# Side-chain swaps in a nanobody against small nuclear ribonucleoprotein E

Target, small nuclear ribonucleoprotein E from flowering plants (Mesangiospermae): MASTKVQRIMTQPINLIFRFLQSKARIQIWLFEQKDLRIEGRIIGFDEYMNLVLDEAEEINIKKDTRKSLGRILLKGDNITLMMNTGK

Starting binder, a 118-residue nanobody (VHH): EVQLVESGGGVVQPGGSLRLSCAASGFTFSDYEMAWYRQAAGIERELIASILRNGTTNYVDSVKGRFTISRDNSENTMYLQMNSLRAEDTGLYYCARWDVETLNLYYWGQGTLVTVSS

Predicted structure:
């Protein structure tokens, strides 16, 4: 049984991001001030500001239970509230 | 044109040390995150260490404590000091520039071969 929550406070986010990238984890990202949409993808790059390059990214509409493929995107770090490993 | 040239590989005994260099040109070196990857035969390249432009370093567990990544922005060069080398460290070592703003454009060197054998 995997936890659905990885981190509540971004106290050491770069180490976590590195581990997600190295392990090729598919992560789900909760967005700042957005309750209906989340982003899912695999981190393939990042910088010191926690901007992420996500590959195979999907936009997930939680209310409608739908997914939209986004391909490869840049996600700005200031939009990230929470990251969790989906186990996939 | 962006160029990354690795050097310093060679044959070394278990327990030995090597220092790899990555000479960079064609871009403002200090503006980019850099990393070392390695590739053993039959395996995809794996990230082993990264160094951010602010100097923050990260390592995979298998090399932590044995390898040290560093950069010298005045010389446009990244280094990997490898100590206590083991047979499983054998492989091609690549330096890489991460380019977050262009969404995944990795620039790679040609690789430098490290062989750890008795």
């Amino acid at each position: 049984m995997a936890s659905t929550k990885v981190q509540r406070i971004m106290t050491q986010p770069i180490n976590l991001i590195f581990r997600f990238l190295q392990s090729k984890a598919r992560i789900q990202i909760w967005l700042f001030e957005q309750k209906d949409l989340r982003i899912e993808g695999r981190i393939i790059g990042f910088d010191e500001y926690m901007n992420l390059v996500l590959d195979e990214a999907e936009e997930i509409n939680i209310k409608k239970d739908t997914r939209k493929s986004l391909g490869r995107i840049l996600l700005k770090g200031d939009n990230i509230t929470l990251m969790m490993n989906t186990g996939k | 044109e962006v160029q990354l040239v690795e050097s310093g590989g060679g044959v070394v005994q278990p327990g030995g040390s090597l220092r790899l260099s990555c000479a960079a040109s064609g871009f403002t070196f200090s503006d980019y995150e850099m990393a070392w990857y390695r590739q053993a035969a039959g395996i995809e390249r794996e990230l082993i260490a990264s160094i951010l432009r602010n100097g923050t370093t990260n390592y995979v567990d298998s090399v932590k404590g044995r390898f040290t990544i560093s950069r010298d922005n005045s010389e446009n060069t990244m280094y990997l000091q490898m100590n206590s080398l083991r047979a499983e460290d054998t492989g091609l070592y690549y330096c890489a520039r991460w380019d977050v703003e262009t969404l995944n454009l990795y620039y790679w060197g040609q690789g430098t071969l490290v062989t750890v054998s008795s």

The site combines a helix bearing target Phe18, Leu21 and Gln22 with strands bearing Ile44, Phe46, Val53, Ile73 and Leu74. Target Asp47 and Glu48 add an acidic patch to this largely nonpolar surface. In the starting design, the binder's framework and part of CDR2 meet the helix, CDR1 and CDR2 face the acidic patch, and CDR3 lies against the strands.

All structures and binding outcomes here are computed, with no affinity measurements behind them. Numbering is sequential along each chain and follows no antibody scheme. Each candidate is made from, and compared with, the working design, which is the best design up to that point. All swaps are in the binder.

## The acidic patch and its surroundings

With Glu33His + Val100Phe, the binder is predicted to grip the target more loosely than the working design does. In CDR1, His33 replaces a like-charge approach to target Glu48 with a hydrogen bond, and in CDR3, Phe100 adds contact with target Gly45. However, binder Asn54 loses its hold on target Glu48, including a backbone hydrogen bond, and binder Trp98 leaves target Leu21. These losses may outweigh the local gains.

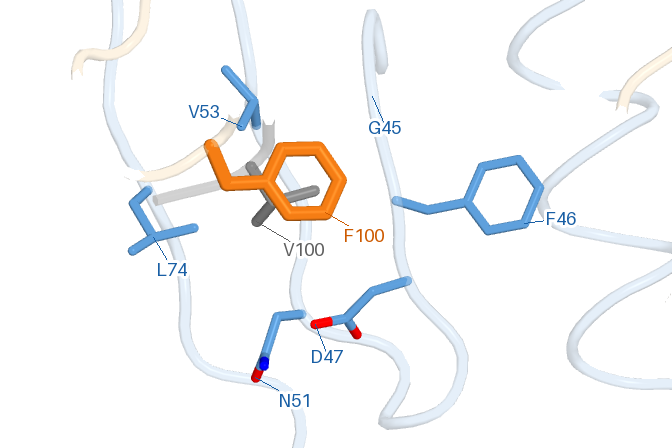
Val100Phe near target Gly45, Phe46, Asp47 and Val53, with the old side chain in gray, the new one in orange and target residues in blue. Only one of the repeated predictions is pictured each time, with dashes for its possible hydrogen bonds; the description keeps to bonds found in a majority of the models.

The predicted effect of Leu52Tyr + Asn104Tyr on binding is strongly unfavorable. Beforehand, Leu52 in CDR2 rests against target Phe46 and Glu48, while Asn104 in CDR3 only grazes target Ile44, Val53 and Arg72. The candidate cannot be placed reliably on the target, so crowding by either new ring is only a possible explanation.

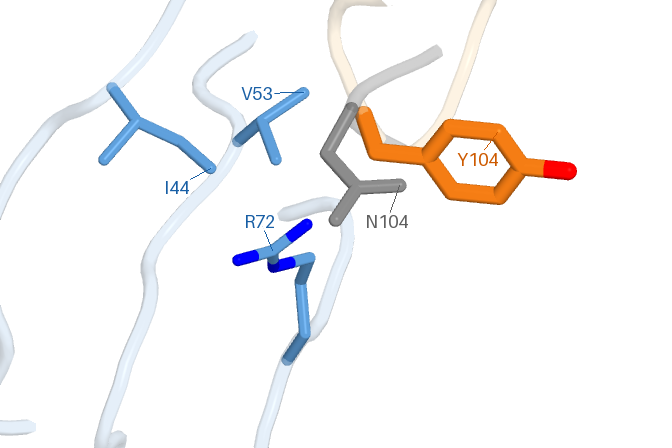
Asn104Tyr beside target Ile44, Val53 and Arg72, with the candidate laid onto the working design's pose.

Arg53Asn greatly weakens modelled binding. Arg53 in CDR2 forms a salt bridge with target Asp47 and lies against Glu48, whereas the asparagine candidate has no well-defined binding mode. A short, neutral amide is probably a poor substitute for a long, positive side chain beside these carboxylates.

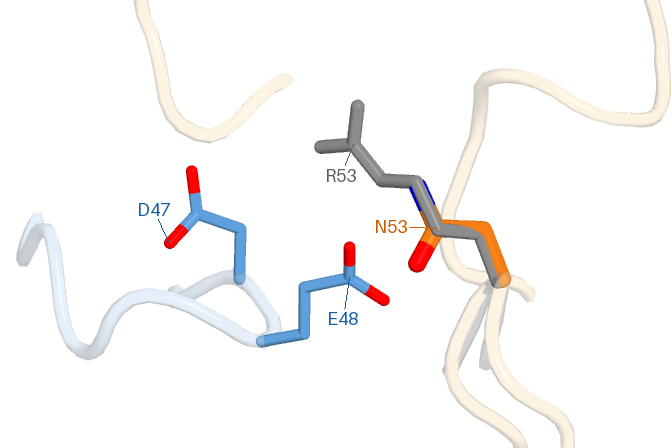
Arg53Asn beside target Asp47 and Glu48, with the candidate superimposed on the working design's pose.

Leu52Phe seems to diminish predicted affinity sharply. Leucine's fit against target Phe46 and Glu48 gives way to an uncertain placement of the whole binder. Taken with the earlier tyrosine, this single swap suggests that position 52 accommodates a branched aliphatic side chain much better than a rigid ring.

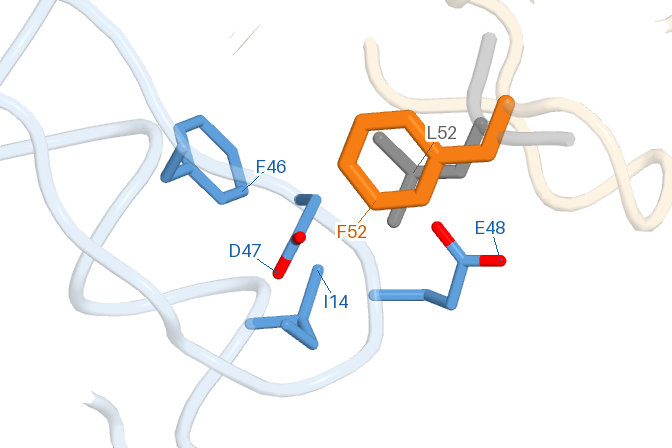
Leu52Phe with target Ile14, Phe46, Asp47 and Glu48.

Once Asn54Asp + Asn58Phe is made in CDR2, the binder is expected to hold the target more loosely. Asn54 originally hydrogen-bonds to target Glu48 through the backbone, and Asn58 touches target Phe18. The new complex is too uncertain to read for contacts. Aspartate may be repelled by the acidic patch, but its effect cannot be separated from that of the phenylalanine.

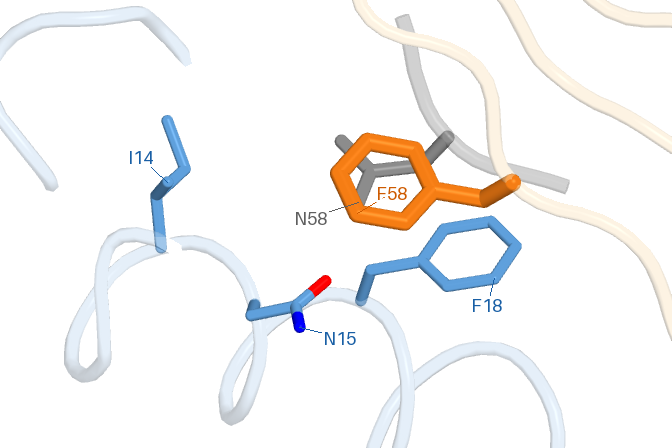
Asn58Phe with target Ile14, Asn15 and Phe18.

For Arg53Tyr + Leu103Ile, the computed effect on binding is highly unfavorable. The swaps replace the arginine paired with target Asp47 and reshape the CDR3 side chain that meets target Ile73 and Leu74. No dependable arrangement of the complex emerges. Loss of the positive charge would fit the Arg53Asn result, although isoleucine may also contribute.

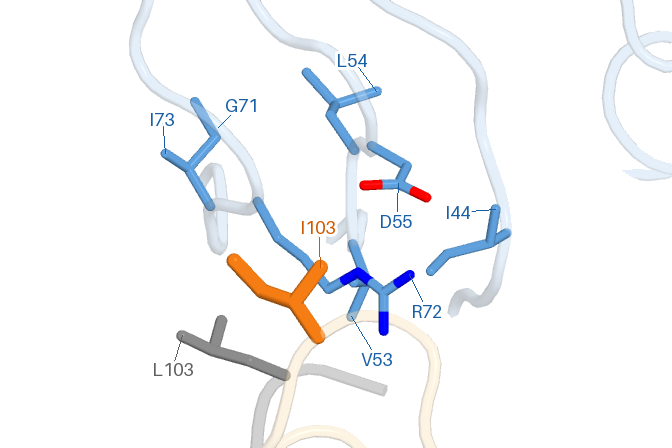
Leu103Ile near target Ile44, Val53, Arg72 and Ile73, with the candidate overlaid on the working design's pose.

## Around target Phe46 and Asp47

Val100Leu strengthens predicted binding and enters the working design. Leucine keeps valine's contacts with target Phe46, Asp47 and Val53 and extends to Asn51 and Leu74. Its extra carbon and more distant branch point probably let it fill nonpolar space over the strands that valine leaves open.

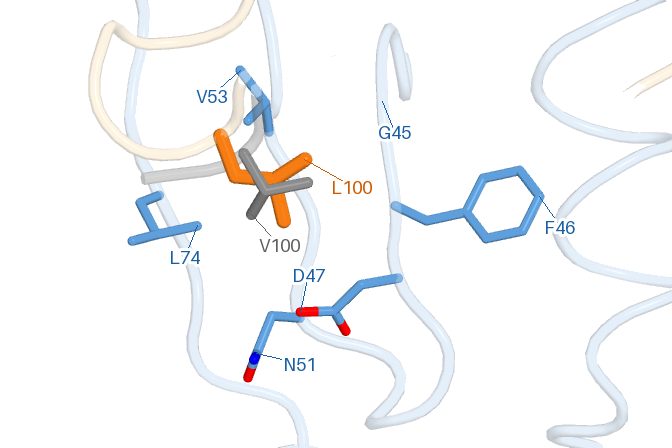
Val100Leu among target Phe46, Asp47, Asn51, Val53 and Leu74.

Glu33Pro appears to enhance computed affinity and is carried forward with Leu100. Glutamate sits against target Asp47 and close to the like charge of Glu48, whereas proline only brushes Phe46 and Asp47. Binder Arg53 gains packing against both acidic residues, and binder Leu105 meets target Val53, although binder Leu103 loses packing against target Ile73 and Leu74. Since proline touches so little, relief of charge repulsion is a plausible cause. His33 also removed the charge, but came with a second swap.

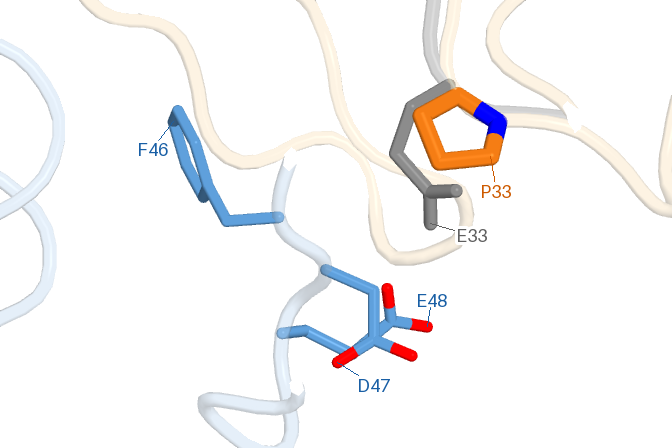
Glu33Pro beside target Phe46, Asp47 and Glu48.

With Asn58Leu, the binder is predicted to grip about as tightly as the working design, and the swap is not kept. Leucine retains contact with target Phe18 and adds Asn15 and Phe46, but binder Ser50 loses its contact with Phe18. The packing may be redistributed more than improved.

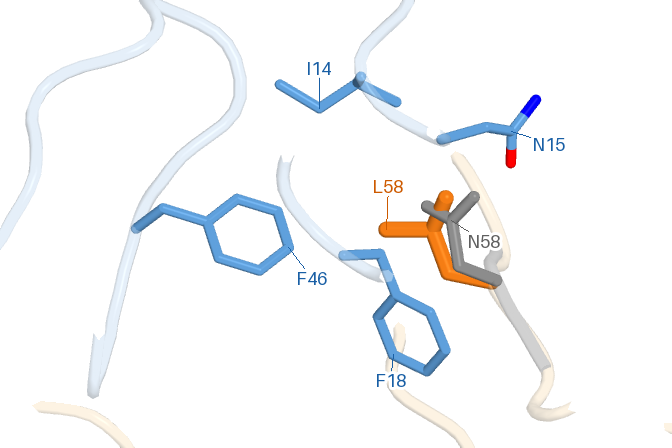
Asn58Leu with target Ile14, Asn15, Phe18 and Phe46.

The modelled effect of Arg53Ser + Asn54Lys on binding is unfavorable. Arg53 by now forms salt bridges with target Asp47 and Glu48, and serine offers only a hydrogen bond to Glu48. Lys54 stays against target Glu48 and adds a hydrogen bond to Tyr49, while binder Pro33 settles against target Asp47. Moving the positive charge one position along apparently does not replace what arginine provides.

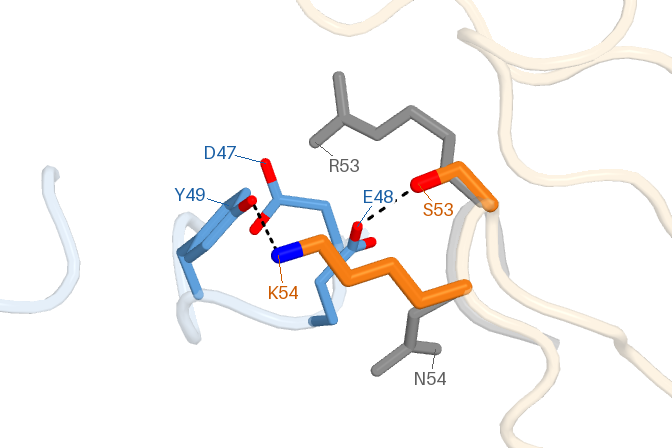
Arg53Ser + Asn54Lys with target Asp47, Glu48 and Tyr49.

Leu100Val, which restores the starting residue, greatly weakens predicted binding. Valine no longer reaches target Asn51 or Leu74. Binder Leu103 picks up contact with target Leu74 but loses a backbone hydrogen bond to target Arg72. The reversal supports the inference that leucine's reach matters, now with Pro33 present.

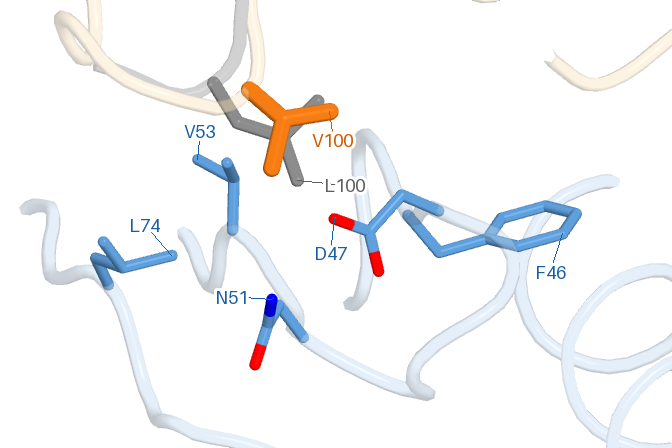
Leu100Val among target Phe46, Asp47, Asn51, Val53 and Leu74.

## The CDR2 and CDR3 contact surfaces

Ser50Leu + Tyr106Ile seems to raise modelled affinity, and both swaps join the working design. In CDR2, Leu50 spans target Phe18 and Phe46, where serine touches only Phe18. In CDR3, Ile106 has no lasting target contact, giving up tyrosine's packing against target Ile44 and its hydrogen bond to that residue's backbone. Binder Leu47 and Leu105 also leave target Leu21 and Val53, respectively. Better burial of the phenylalanines could explain the gain, but neither swap is tested alone.

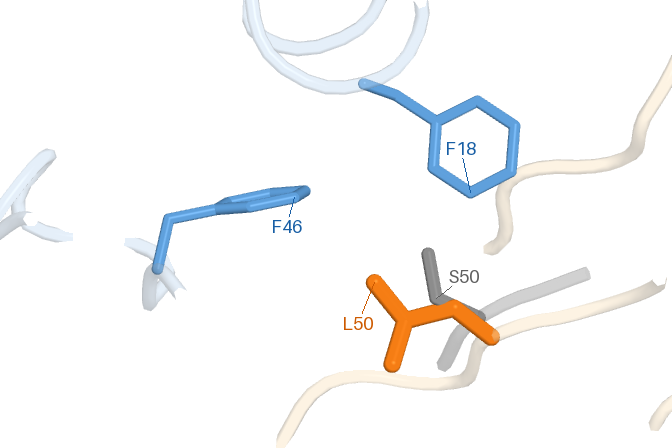
Ser50Leu with target Phe18 and Phe46.

After Arg53Lys, the expected grip on the target is about the same, so arginine stays. Lysine lies against target Glu48 but lacks arginine's salt bridges to Asp47 and Glu48. Given the poorer candidates with asparagine, tyrosine or serine here, a long, positive side chain near the patch may matter more than any particular salt bridge.

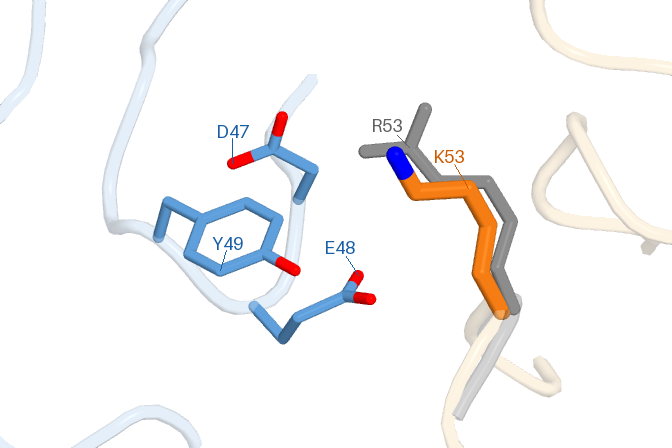
Arg53Lys near target Asp47, Glu48 and Tyr49.

Tyr59Ala + Leu100Tyr has an unfavorable predicted effect on binding. Position 59 in CDR2 only skims target Phe18 with either side chain. Tyr100 keeps contact with target Asp47, Val53 and Leu74 but loses Phe46 and Asn51. A flat ring may fit here less well than leucine, though removing Tyr59 could also affect the binder's own structure.

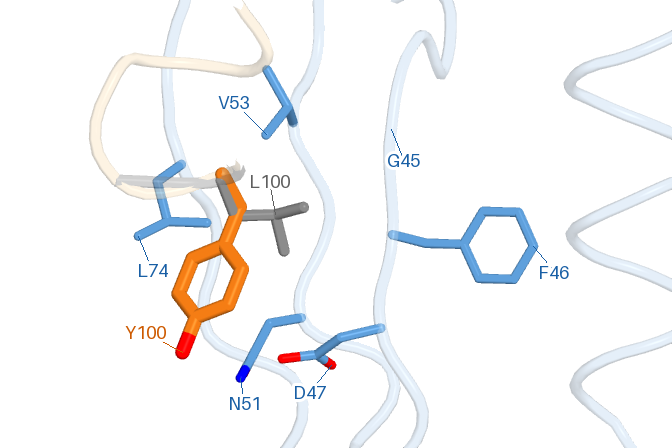
Leu100Tyr among target Phe46, Asp47, Asn51, Val53 and Leu74.

Asn54Ser weakens computed binding. Both asparagine and the shorter serine rest against target Glu48, so the contacts do not explain the difference.

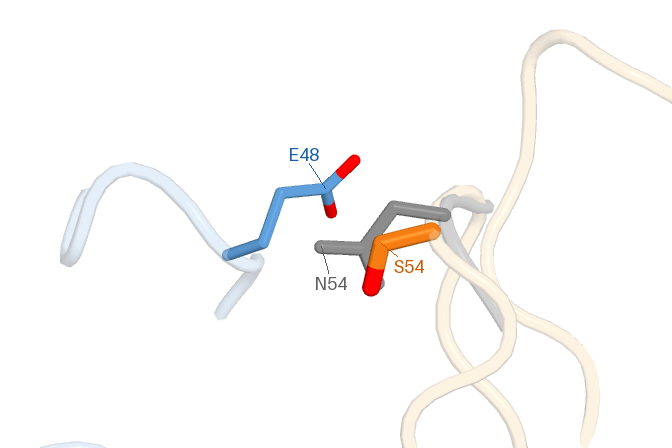
Asn54Ser beside target Glu48.

Asn104Trp appears to lower predicted affinity. In the working design, Asn104 now hydrogen-bonds to the backbone of target Ile44 and lies against Gly45 and Val53. Tryptophan preserves these interactions and adds packing against Ile44. The contacts give no clear reason for the decline, although accommodating so large a ring may carry a cost.

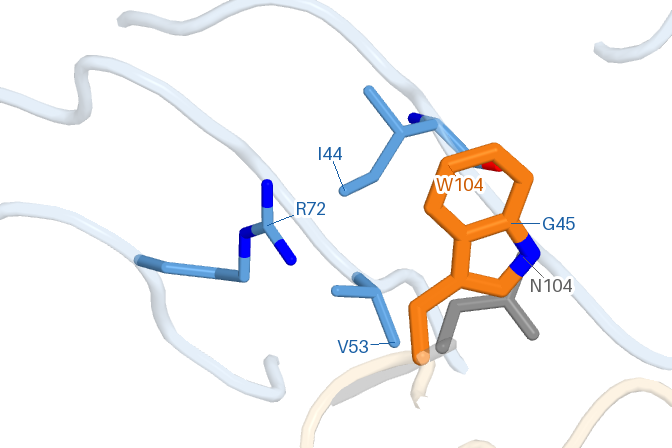
Asn104Trp with target Ile44, Gly45, Val53 and Arg72.

Once Trp98Val + Leu103Met is made, the binder is predicted to grip far more loosely. Trp98 in CDR3 covers target Leu21, Gly45 and Phe46, while valine scarcely reaches Phe46. Methionine retains leucine's contacts with target Arg72, Ile73 and Leu74. Loss of the broad ring between helix and strand is therefore the likelier cause, though the pairing leaves this unproven.

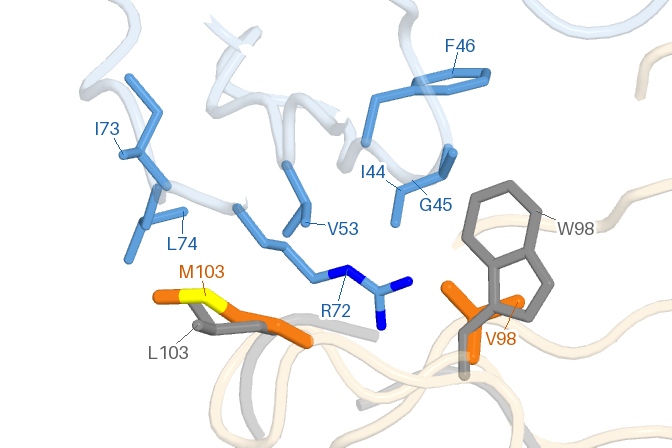
Trp98Val + Leu103Met with target Gly45, Phe46, Arg72, Ile73 and Leu74.

## The whole interface

The best design overall carries Glu33Pro + Ser50Leu + Val100Leu + Tyr106Ile. It is predicted to bind far better than the starting design, and its interface is modelled with confidence.

Final sequence: EVQLVESGGGVVQPGGSLRLSCAASGFTFSDYPMAWYRQAAGIERELIALILRNGTTNYVDSVKGRFTISRDNSENTMYLQMNSLRAEDTGLYYCARWDLETLNLIYWGQGTLVTVSS

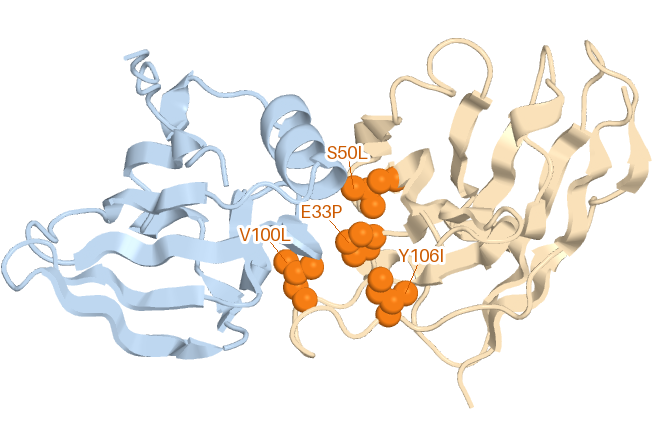
The final complex, with the target in pale blue, the binder in pale orange and side chains that differ from the start as orange spheres.

The predictions favor a nonpolar core around target Phe46, formed by binder Leu50, Leu52, Trp98 and Leu100. Single swaps support leucine at 52 and 100, while the evidence for Leu50 and Trp98 comes from paired swaps. Around this core, binder Leu47, Asn58 and Val60 cover target Phe18, binder Leu103 lies along target Arg72 to Leu74, and the compact binder Asn104 hydrogen-bonds to the backbone of target Ile44.

At the acidic patch, the predictions favor arginine or lysine at binder position 53, asparagine at 54 and proline over glutamate at 33. They disfavor the neutral replacements tried at 53, valine at 100, phenylalanine at 52 and tryptophan at 104. Less directly, they also argue against rings at 100 and a small side chain at 98. Overall, the modelled target prefers closely fitting nonpolar side chains over added bulk, with a positive charge facing Asp47 and Glu48.